Engineer: The target is a DUF1214 domain-containing protein from bacteria, and the chain here may be one domain of something longer. Target sequence: MPSLFGTGVFPATTRDADGKFLDGAHTYKLNLPANVPAALFWSVTAYDNLTASGLDNGQPFPSLNQRDKPAQNSDGSTDLYFGPESPGTGKNWIRTVPGKGFLVIVRLYGPKQAFFDQRWKQRDLIRP
The binder is a 112-residue nanobody, numbered sequentially along the chain. Starting sequence: EVQLVESGGGLVQAGGSLRLSCVASGIFAHLDYMAWYRQPPGNERDWVATIIRDRIKYADSVKGRFTVSRDNAKNTLYLQMNSLEPEDTATYYCWDMLREIWGQGTLVTVSS

The predicted pose of the binder on its target:
């Protein structure tokens, strides 16, 4: 059973690929490459960048994790969308709030050696 | 295991000062993604201040009176509270966003 010490955490993502702060009014995409090195599961959570609380987006918790069986691409990667409007049926979505900045944290539960060796890397959030 | 323990609360007269501490213990403790909250008696928990890496933000009600700092060598987050008002009476909590844990709180009572 993993403990708190068995959790790998990437640095919080506060900016998109163009270096701009993440804005709740815009749509962003995060691609998690195939073979995420988590023995148990991974999660992705959005936080309010002012209060550091989970983003108050009208959902019980602004997170999506592997146990929810998110949609996967044919190459085994996973696309997650952040934005105020749904990206469409069948796509993975964490709703954001216009007027609120946010940040994103990717967590690996039971991280494998590829995480510690930095052989698997988190990608930037992009404007699709 | 990481635990957060707040201390430094107590009874103080209006206009006075207190310094709260939040000690983070455990292997790999980091203070880069932290916040202070407070819960007035009978009310919901209110945001006070946030530190995210090098950025510090304050609620309007405390700007200019409260200051957040940290001492990474001691794994301690501080909240310096000056010019205290009775409305600042609350239990103060530190929040670790990265680990999603709260401390147990320290009570501050400001008398008029």
């Amino acid at each position: 059973m993993p403990s708190l010490f068995g959790t790998g955490v990437f640095p919080a993502t506060t900016r998109d690929a163009d270096g701009k702060f993440l804005d709740g009014a815009h749509t962003y995409k995060l691609n998690l490459p195939a073979n995420v090195p988590a023995a148990l599961f991974w999660s992705v959570t959005a936080y309010d960048n002012l209060t550091a609380s989970g983003l108050d987006n009208g959902q019980p918790f602004p997170s999506l994790n592997q146990r929810d069986k998110p949609a996967q691409n044919s190459d085994g990667s996973t696309d997650l969308y952040f934005g105020p409007e749904s990206p469409g049926t069948g796509k993975n979505w964490i709703r954001t709030v216009p007027g609120k900045g946010f940040l994103v944290i990717v967590r690996l539960y039971g991280p494998k050696q590829a995480f510690f060796d930095q052989r698997w890397k988190q990608r930037d959030l992009i404007r699709p | 295991e990481v635990q957060l323990v707040e201390s430094g609360g107590g009874l103080v007269q209006a206009g006075g000062s207190l310094r709260l501490s939040c000690v983070a213990s455990g292997i790999f403790a980091h203070l880069d993604y932290m916040a202070w909250y407070r819960q007035p008696p009978g009310n919901e928990r209110d945001w006070v201040a946030t530190i995210i890496r090098d950025r510090i933000k304050y609620a309007d009600s405390v700007k200019g009176r409260f200051t957040v700092s940290r001492d990474n060598a001691k794994n301690t987050l501080y909240l310096q509270m000056n010019s205290l008002e009775p409305e600042d009476t609350a239990t103060y909590y530190c929040w670790d966003m990265l680990r999603e844990i709260w401390g147990q709180g320290t009570l501050v009572t400001v008398s008029s």
What does the binding site look like?

Analyst: It is mostly loops, including the target's F10, A12, T14, F21 and the run from N49 to S53, beside strand residues Y47, L103, I105 and R107. Much of it is nonpolar or aromatic, and R107 adds a positive charge. Every structure and every binding outcome discussed here is a computer prediction, not a laboratory measurement. A substitution is carried forward only if its mutant is predicted to beat the incumbent, the best design so far.

Engineer: Start in CDR3. Classify the M to S at position 97 mutant: affinity-enhancing, affinity-reducing or neutral?

Analyst: Affinity-reducing by prediction, and strongly so; the incumbent stays. M97 packs on the target's Y47, A52 and L103, while its backbone hydrogen-bonds to R107. With S97 the model finds no reliable placement. Serine is probably too small and polar to replace that nonpolar packing.

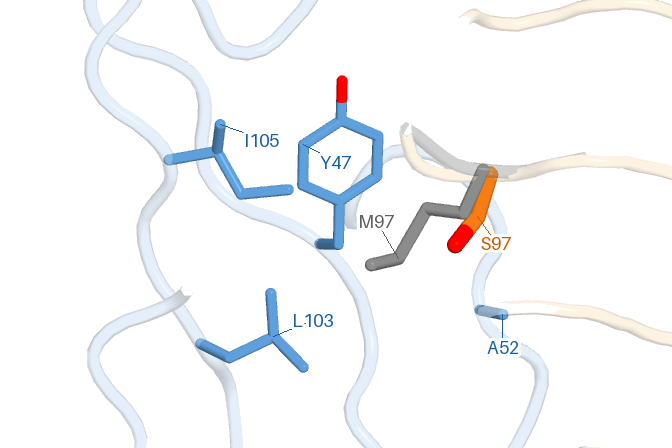
M to S at position 97, laid onto the earlier pose, with the old side chain gray, the new one orange and the target's Y47, A52, L103 and I105 blue. Throughout, dashed lines are the polar contacts of just the one model drawn; some don't hold up in repeat predictions, and the text doesn't count them.

Engineer: What is the outcome for complex formation of a double mutant, W to V at position 95 with E to D at position 100, both in CDR3?

Analyst: Complex formation is predicted to be strongly disfavoured, so neither is kept. W95 packs on the target's A52 and its side chain hydrogen-bonds to that residue's backbone; E100 hydrogen-bonds to Y47. The mutant has no dependable pose. Valine cannot make a side-chain hydrogen bond, a likely handicap, but the pair doesn't show which substitution does the damage.

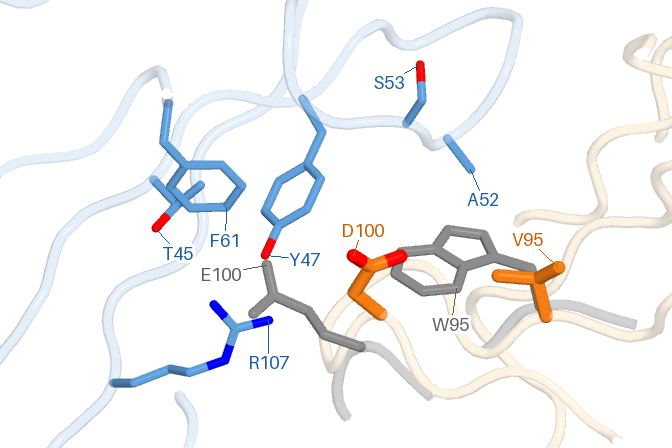
W to V at position 95 and E to D at position 100, laid onto the earlier pose, with the target's Y47, A52 and R107 among the residues drawn.

Engineer: True or false: A to I at position 35, in CDR1, makes a weaker binder?

Analyst: True, it is predicted to become much weaker, and A35 stays. This alanine only grazes the target's T51 and A52, and the mutant's pose can't be trusted. Isoleucine is considerably bulkier, so crowding is a reasonable inference.

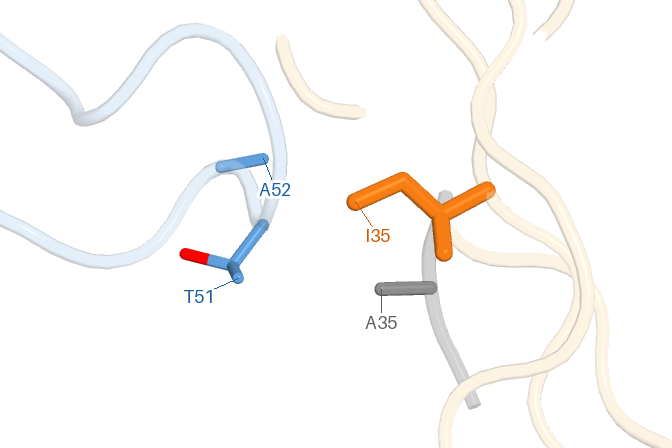
A to I at position 35, with the target's T51 and A52.

Engineer: Good or bad for binding: Y to R at position 33, also in CDR1?

Analyst: Bad, by a wide margin in the predictions; Y33 remains. Its ring packs on the target's A12, whereas the arginine mutant gets no convincing placement. A charged, flexible chain is probably a poor stand-in for an aromatic ring against a small nonpolar residue.

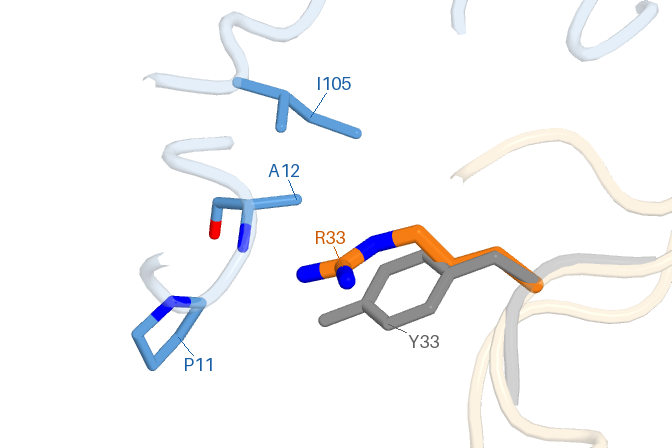
Y to R at position 33, laid onto the earlier pose, with the target's P11, A12 and I105.

Engineer: Classify the mutant pairing T to I at position 50, in CDR2, with L to F at position 98, in CDR3.

Analyst: Affinity-reducing, with a large predicted drop, so the incumbent is unchanged. T50 packs on the target's L50 and its side chain hydrogen-bonds to the backbone there. L98 packs on I105, and its backbone bonds to R107. No firm pose emerges for the pair. Isoleucine can't supply threonine's side-chain hydrogen bond, which may matter, but the phenylalanine's share is unknown.

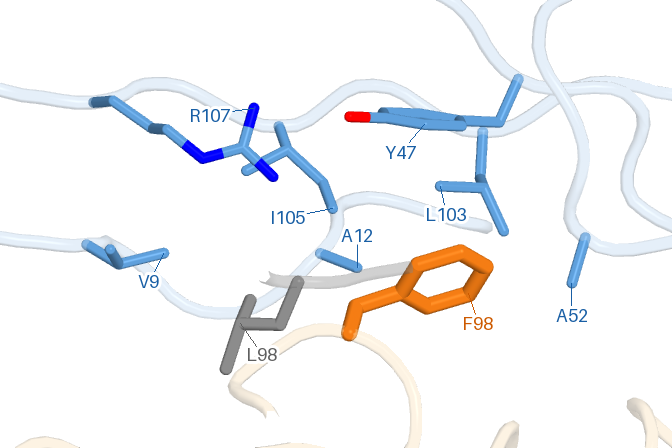
L to F at position 98, with the target's A12, L103, I105 and R107 among the residues drawn.

Engineer: Predict the effect on complex formation of R to K at position 55, in CDR2.

Analyst: Complex formation is predicted to be disfavoured, and R55 is retained. R55 lightly touches the target's F21 and N49; K55 sits near the like-charged R15, and I52 loses its packing on L103. Since arginine and lysine are both positive, charge alone doesn't account for the drop, and the contacts leave it only partly explained.

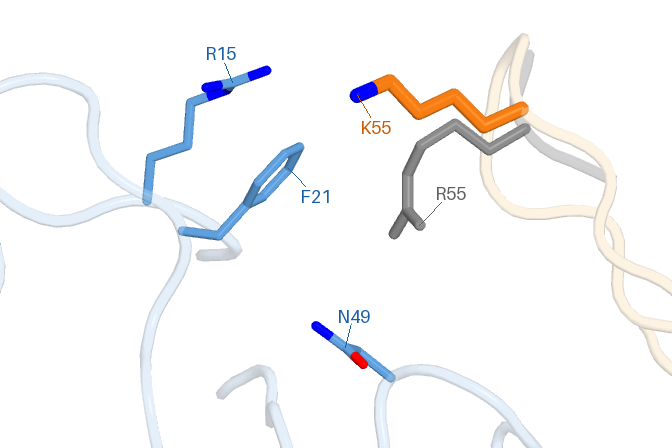
R to K at position 55, with the target's R15, F21 and N49.

Engineer: True or false: I to F at position 52, in CDR2, weakens the binder?

Analyst: True, and the predicted loss is large; I52 stays. It packs on the target's N49 and L103, but the model can't settle the phenylalanine mutant. Both side chains are nonpolar, so the larger ring's bulk is the likelier problem.

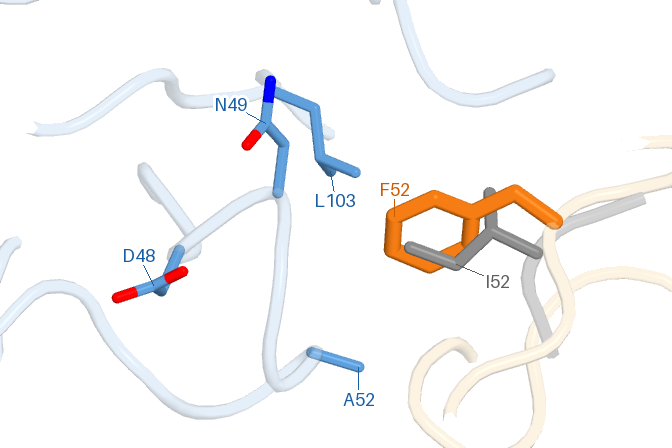
I to F at position 52, with the target's D48, N49, A52 and L103.

Engineer: Back to position 33. Is Y to W good or bad for binding?

Analyst: Bad, according to the predictions, though less severely than arginine there. W33 still packs on the target's A12, and E100 even gains a salt bridge with R107. Those contacts don't explain the decline; tryptophan's extra size may be the cost. Y33 stays.

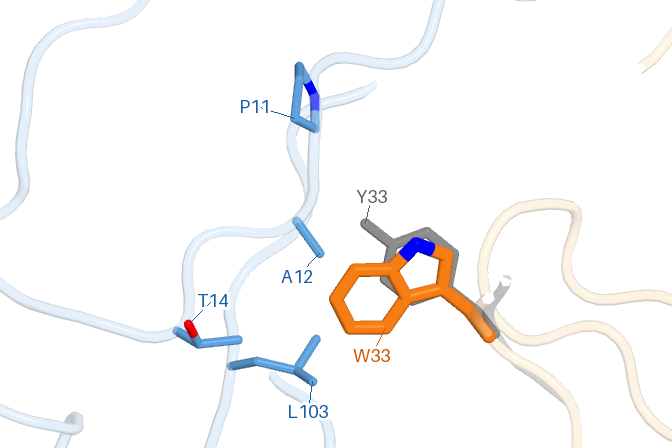
Y to W at position 33, with the target's P11, A12, T14 and L103.

Engineer: Classify the R to Y at position 53 mutant, in CDR2.

Analyst: Affinity-enhancing by prediction, so Y53 joins the incumbent. R53's side chain hydrogen-bonds to the backbone of the target's A12; Y53 only brushes P11 and A12. Elsewhere, I52 loses its packing on L103 while R55 gains packing on F21. That gain may help, but the contacts give a mixed account.

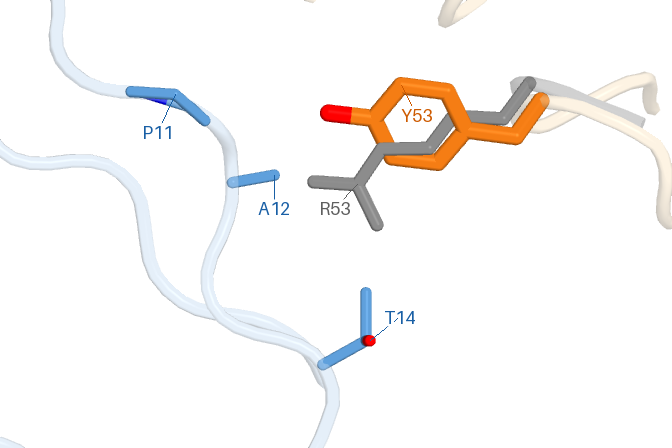
R to Y at position 53, with the target's P11, A12 and T14.

Engineer: On that new incumbent, what is predicted for Y to I at position 33 together with E to K at position 100?

Analyst: Complex formation is predicted to be strongly disfavoured, and both original residues stay. Y33 packs on the target's A12 and its side chain bonds to the backbone there; E100 hydrogen-bonds to Y47 and packs on it and on R107. The mutant lacks a credible pose. Lysine puts a positive charge where an acid faced R107, a plausible fault, but the pair can't divide the blame.

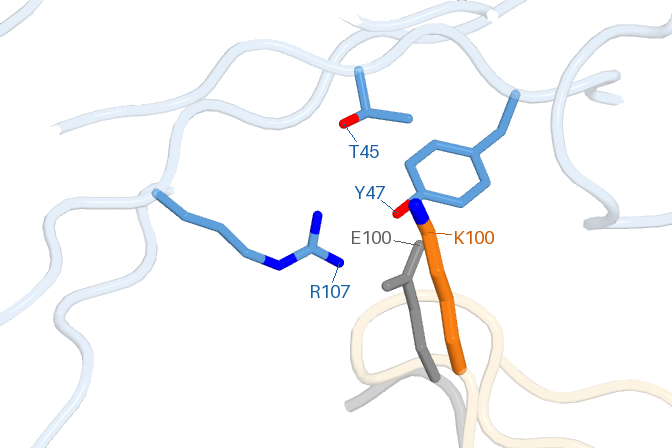
E to K at position 100, laid onto the earlier pose, with the target's T45, Y47 and R107.

Engineer: True or false: R to H at position 99, in CDR3, makes a weaker binder?

Analyst: False, it is predicted to become stronger, and H99 is carried forward. R99 has no lasting contact with the target, while H99 packs on F10. Histidine is less strongly charged than arginine, which probably suits an aromatic neighbour better.

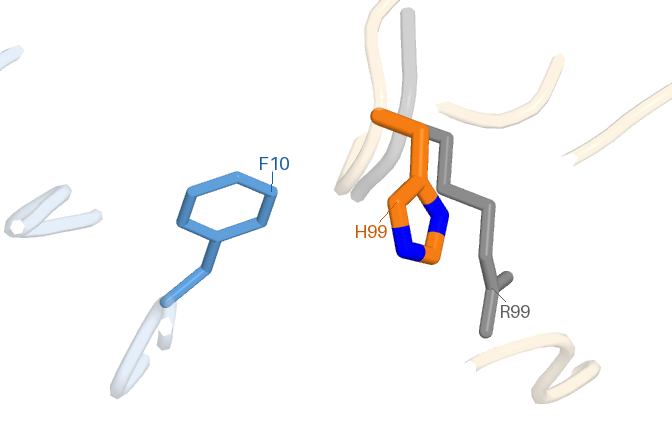
R to H at position 99, with the target's F10.

Engineer: Next, F to Y at position 28, in CDR1, with Y to E at position 53. Good or bad?

Analyst: Good, the predictions say, and both enter the incumbent. Neither F28 nor Y28 holds a steady contact. Y53 has none in this incumbent either, but E53 packs on the target's T14 and hydrogen-bonds to it. A polar glutamate suits threonine, so that contact is a plausible source of the gain, though the two substitutions aren't separated.

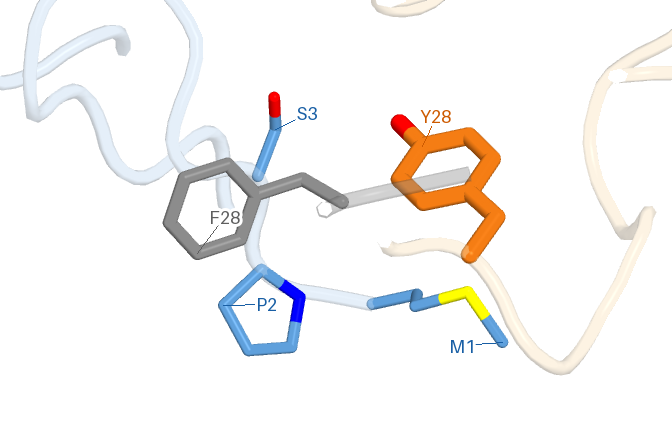
F to Y at position 28, with the old binder laid onto the new pose and the target's M1, P2 and S3.

Engineer: Classify the E to R at position 100 mutant.

Analyst: Affinity-reducing, with a large predicted loss; E100 stays. It hydrogen-bonds to the target's Y47 and packs on R107, and the arginine mutant has no pose worth relying on. This reverses the charge beside R107, so repulsion between like charges is the likely reason.

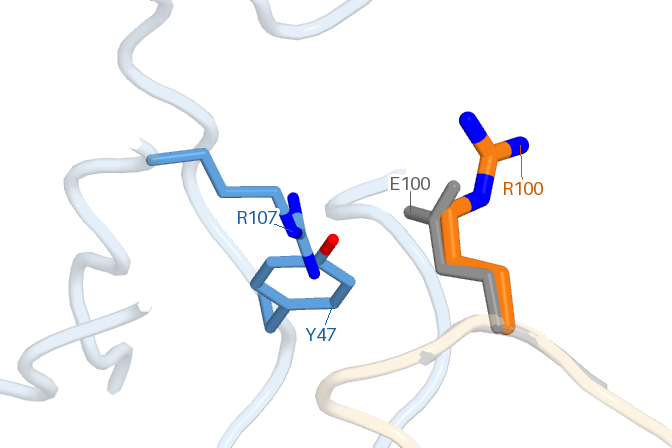
E to R at position 100, laid onto the earlier pose, with the target's Y47 and R107.

Engineer: Predict the effect on complex formation of Y to F at position 33.

Analyst: It is predicted to leave complex formation about unaffected, so the incumbent keeps Y33. F33 still packs on the target's A12 and adds L103, while E53 loses its packing on T14. Phenylalanine keeps the aromatic ring, suggesting that tyrosine's hydroxyl is not essential.

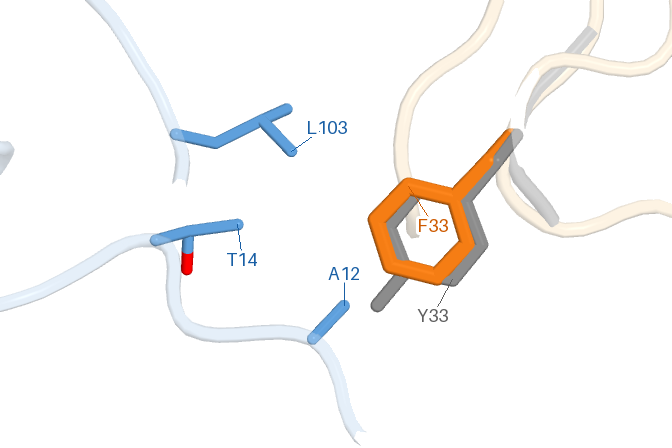
Y to F at position 33, with the target's A12, T14 and L103.

Engineer: True or false: the same Y to F at position 33, now with T to G at position 50, makes a weaker binder?

Analyst: True, much weaker by prediction, and neither is adopted. The model reaches no stable answer for the pose. Because F33 alone is about neutral, suspicion falls on G50. Glycine has no side chain to pack on the target's L50 or to hydrogen-bond to its backbone, as T50 does.

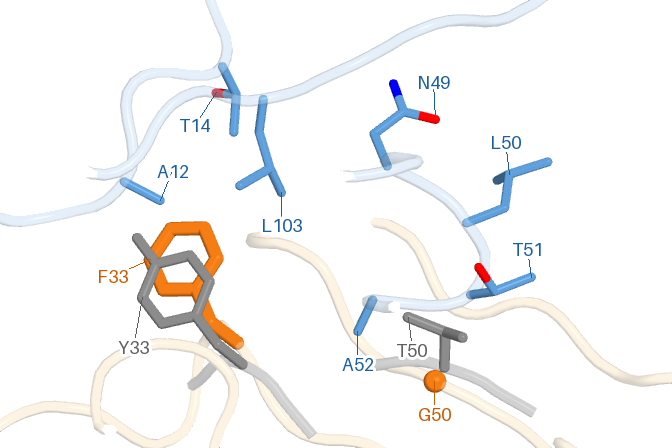
Y to F at position 33 and T to G at position 50, with the target's A12, L50, T51 and L103 among the residues drawn.

Engineer: Good or bad for binding: Y to M at position 28?

Analyst: Neither; predicted binding is about the same, and Y28 stays. Neither side chain makes a steady contact with the target, which probably explains the tolerance.

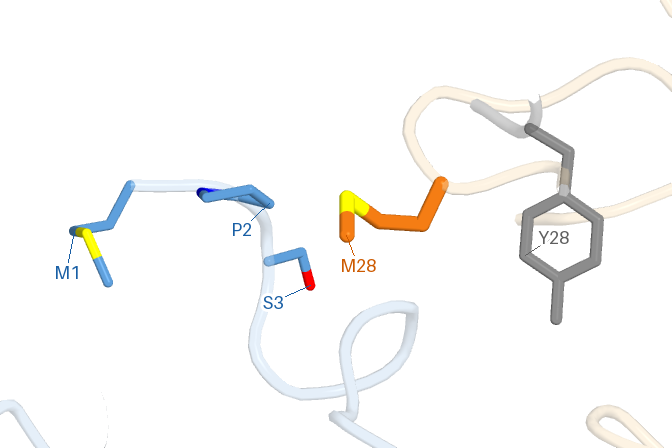
Y to M at position 28, with the target's M1, P2 and S3.

Engineer: Classify the mutant combining A to V at position 29, in CDR1, with K to M at position 57, in CDR2.

Analyst: Affinity-reducing by prediction, so both are dropped. Position 29 has no steady contact before or after, and M57 packs on the target's L50 just as K57 does. E53 loses its packing on T14, but F33 had that loss too without a clear penalty. The contacts don't explain this result.

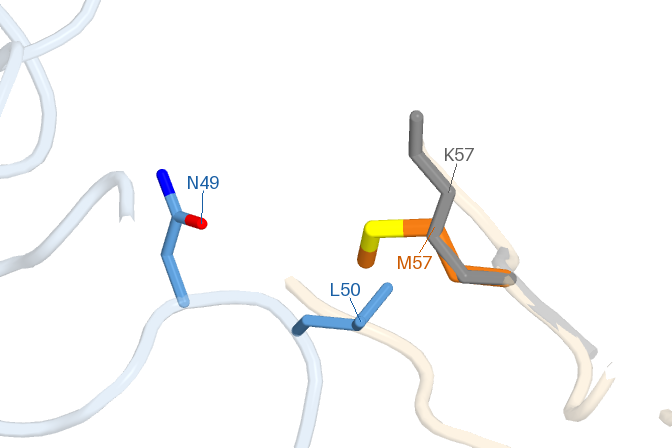
K to M at position 57, with the target's N49 and L50.

Engineer: What does H to Q at position 99 do to complex formation?

Analyst: Predicted to leave it about unaffected; the incumbent keeps H99. Q99 packs on the target's F5 as well as F10. Glutamine is uncharged but not aromatic, so a ring doesn't seem necessary here.

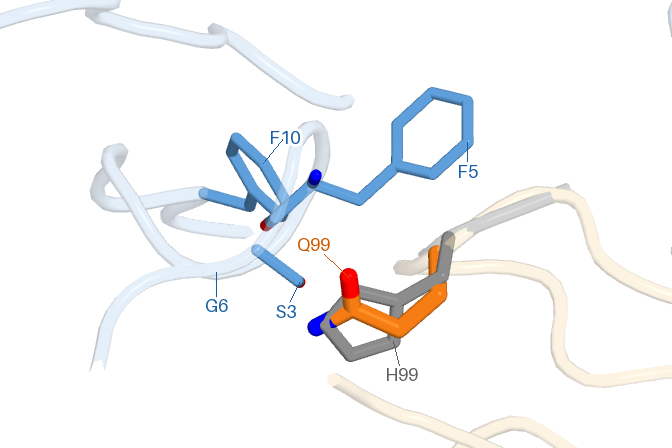
H to Q at position 99, with the target's S3, F5, G6 and F10.

Engineer: True or false: H to N at position 30, in CDR1, with M to L at position 97 makes a weaker binder?

Analyst: False; predicted binding barely shifts, and neither is taken up. Position 30 has no steady contact either way. L97 keeps M97's packing on the target's Y47, A52, L103 and I105, plus the backbone hydrogen bond to R107. Leucine is also nonpolar and similar in size, which likely explains the match.

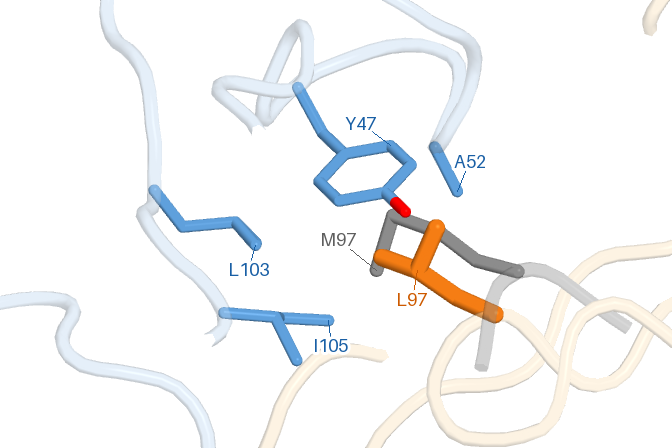
M to L at position 97, with the target's Y47, A52, L103 and I105.

Engineer: Which design is the overall best?

Analyst: The incumbent with Y28, E53 and H99, predicted to bind far better than the start. Final sequence: EVQLVESGGGLVQAGGSLRLSCVASGIYAHLDYMAWYRQPPGNERDWVATIIEDRIKYADSVKGRFTVSRDNAKNTLYLQMNSLEPEDTATYYCWDMLHEIWGQGTLVTVSS

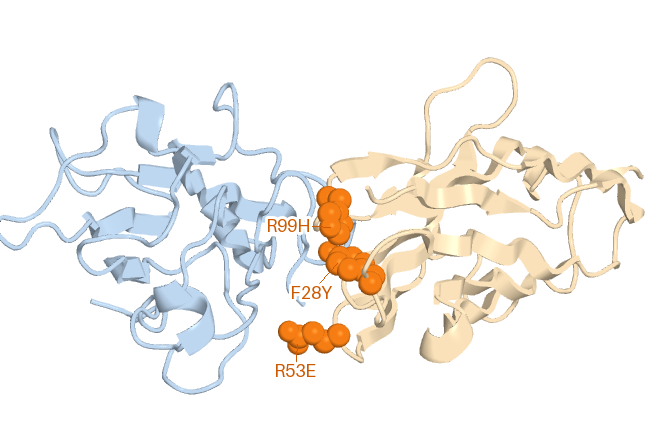
The whole final complex, with the target pale blue, the binder pale orange and the side chains that differ from the start shown as orange spheres.

Engineer: So what does this target want from a binder?

Analyst: The predictions favor a nonpolar side chain at 97, methionine or probably leucine, against Y47, A52 and L103; serine fails. Position 33 wants a tyrosine-sized aromatic on A12, not tryptophan or arginine. Position 100 wants glutamate beside Y47 and R107, and arginine there is strongly disfavoured.

In CDR2, keep T50 for its hydrogen bond to the L50 backbone, I52 rather than phenylalanine, and R55 rather than lysine. E53 reaching T14 looks useful, but it arrived with Y28. At 99, histidine or glutamine can rest on F10, and histidine is preferred to arginine. W95 and K57 are worth keeping, though each was changed only alongside another residue.

Avoid positive charge next to R107, added bulk at 35 and 52, and loss of the side chain at 50. Position 28 seems freer, since it makes no steady contact.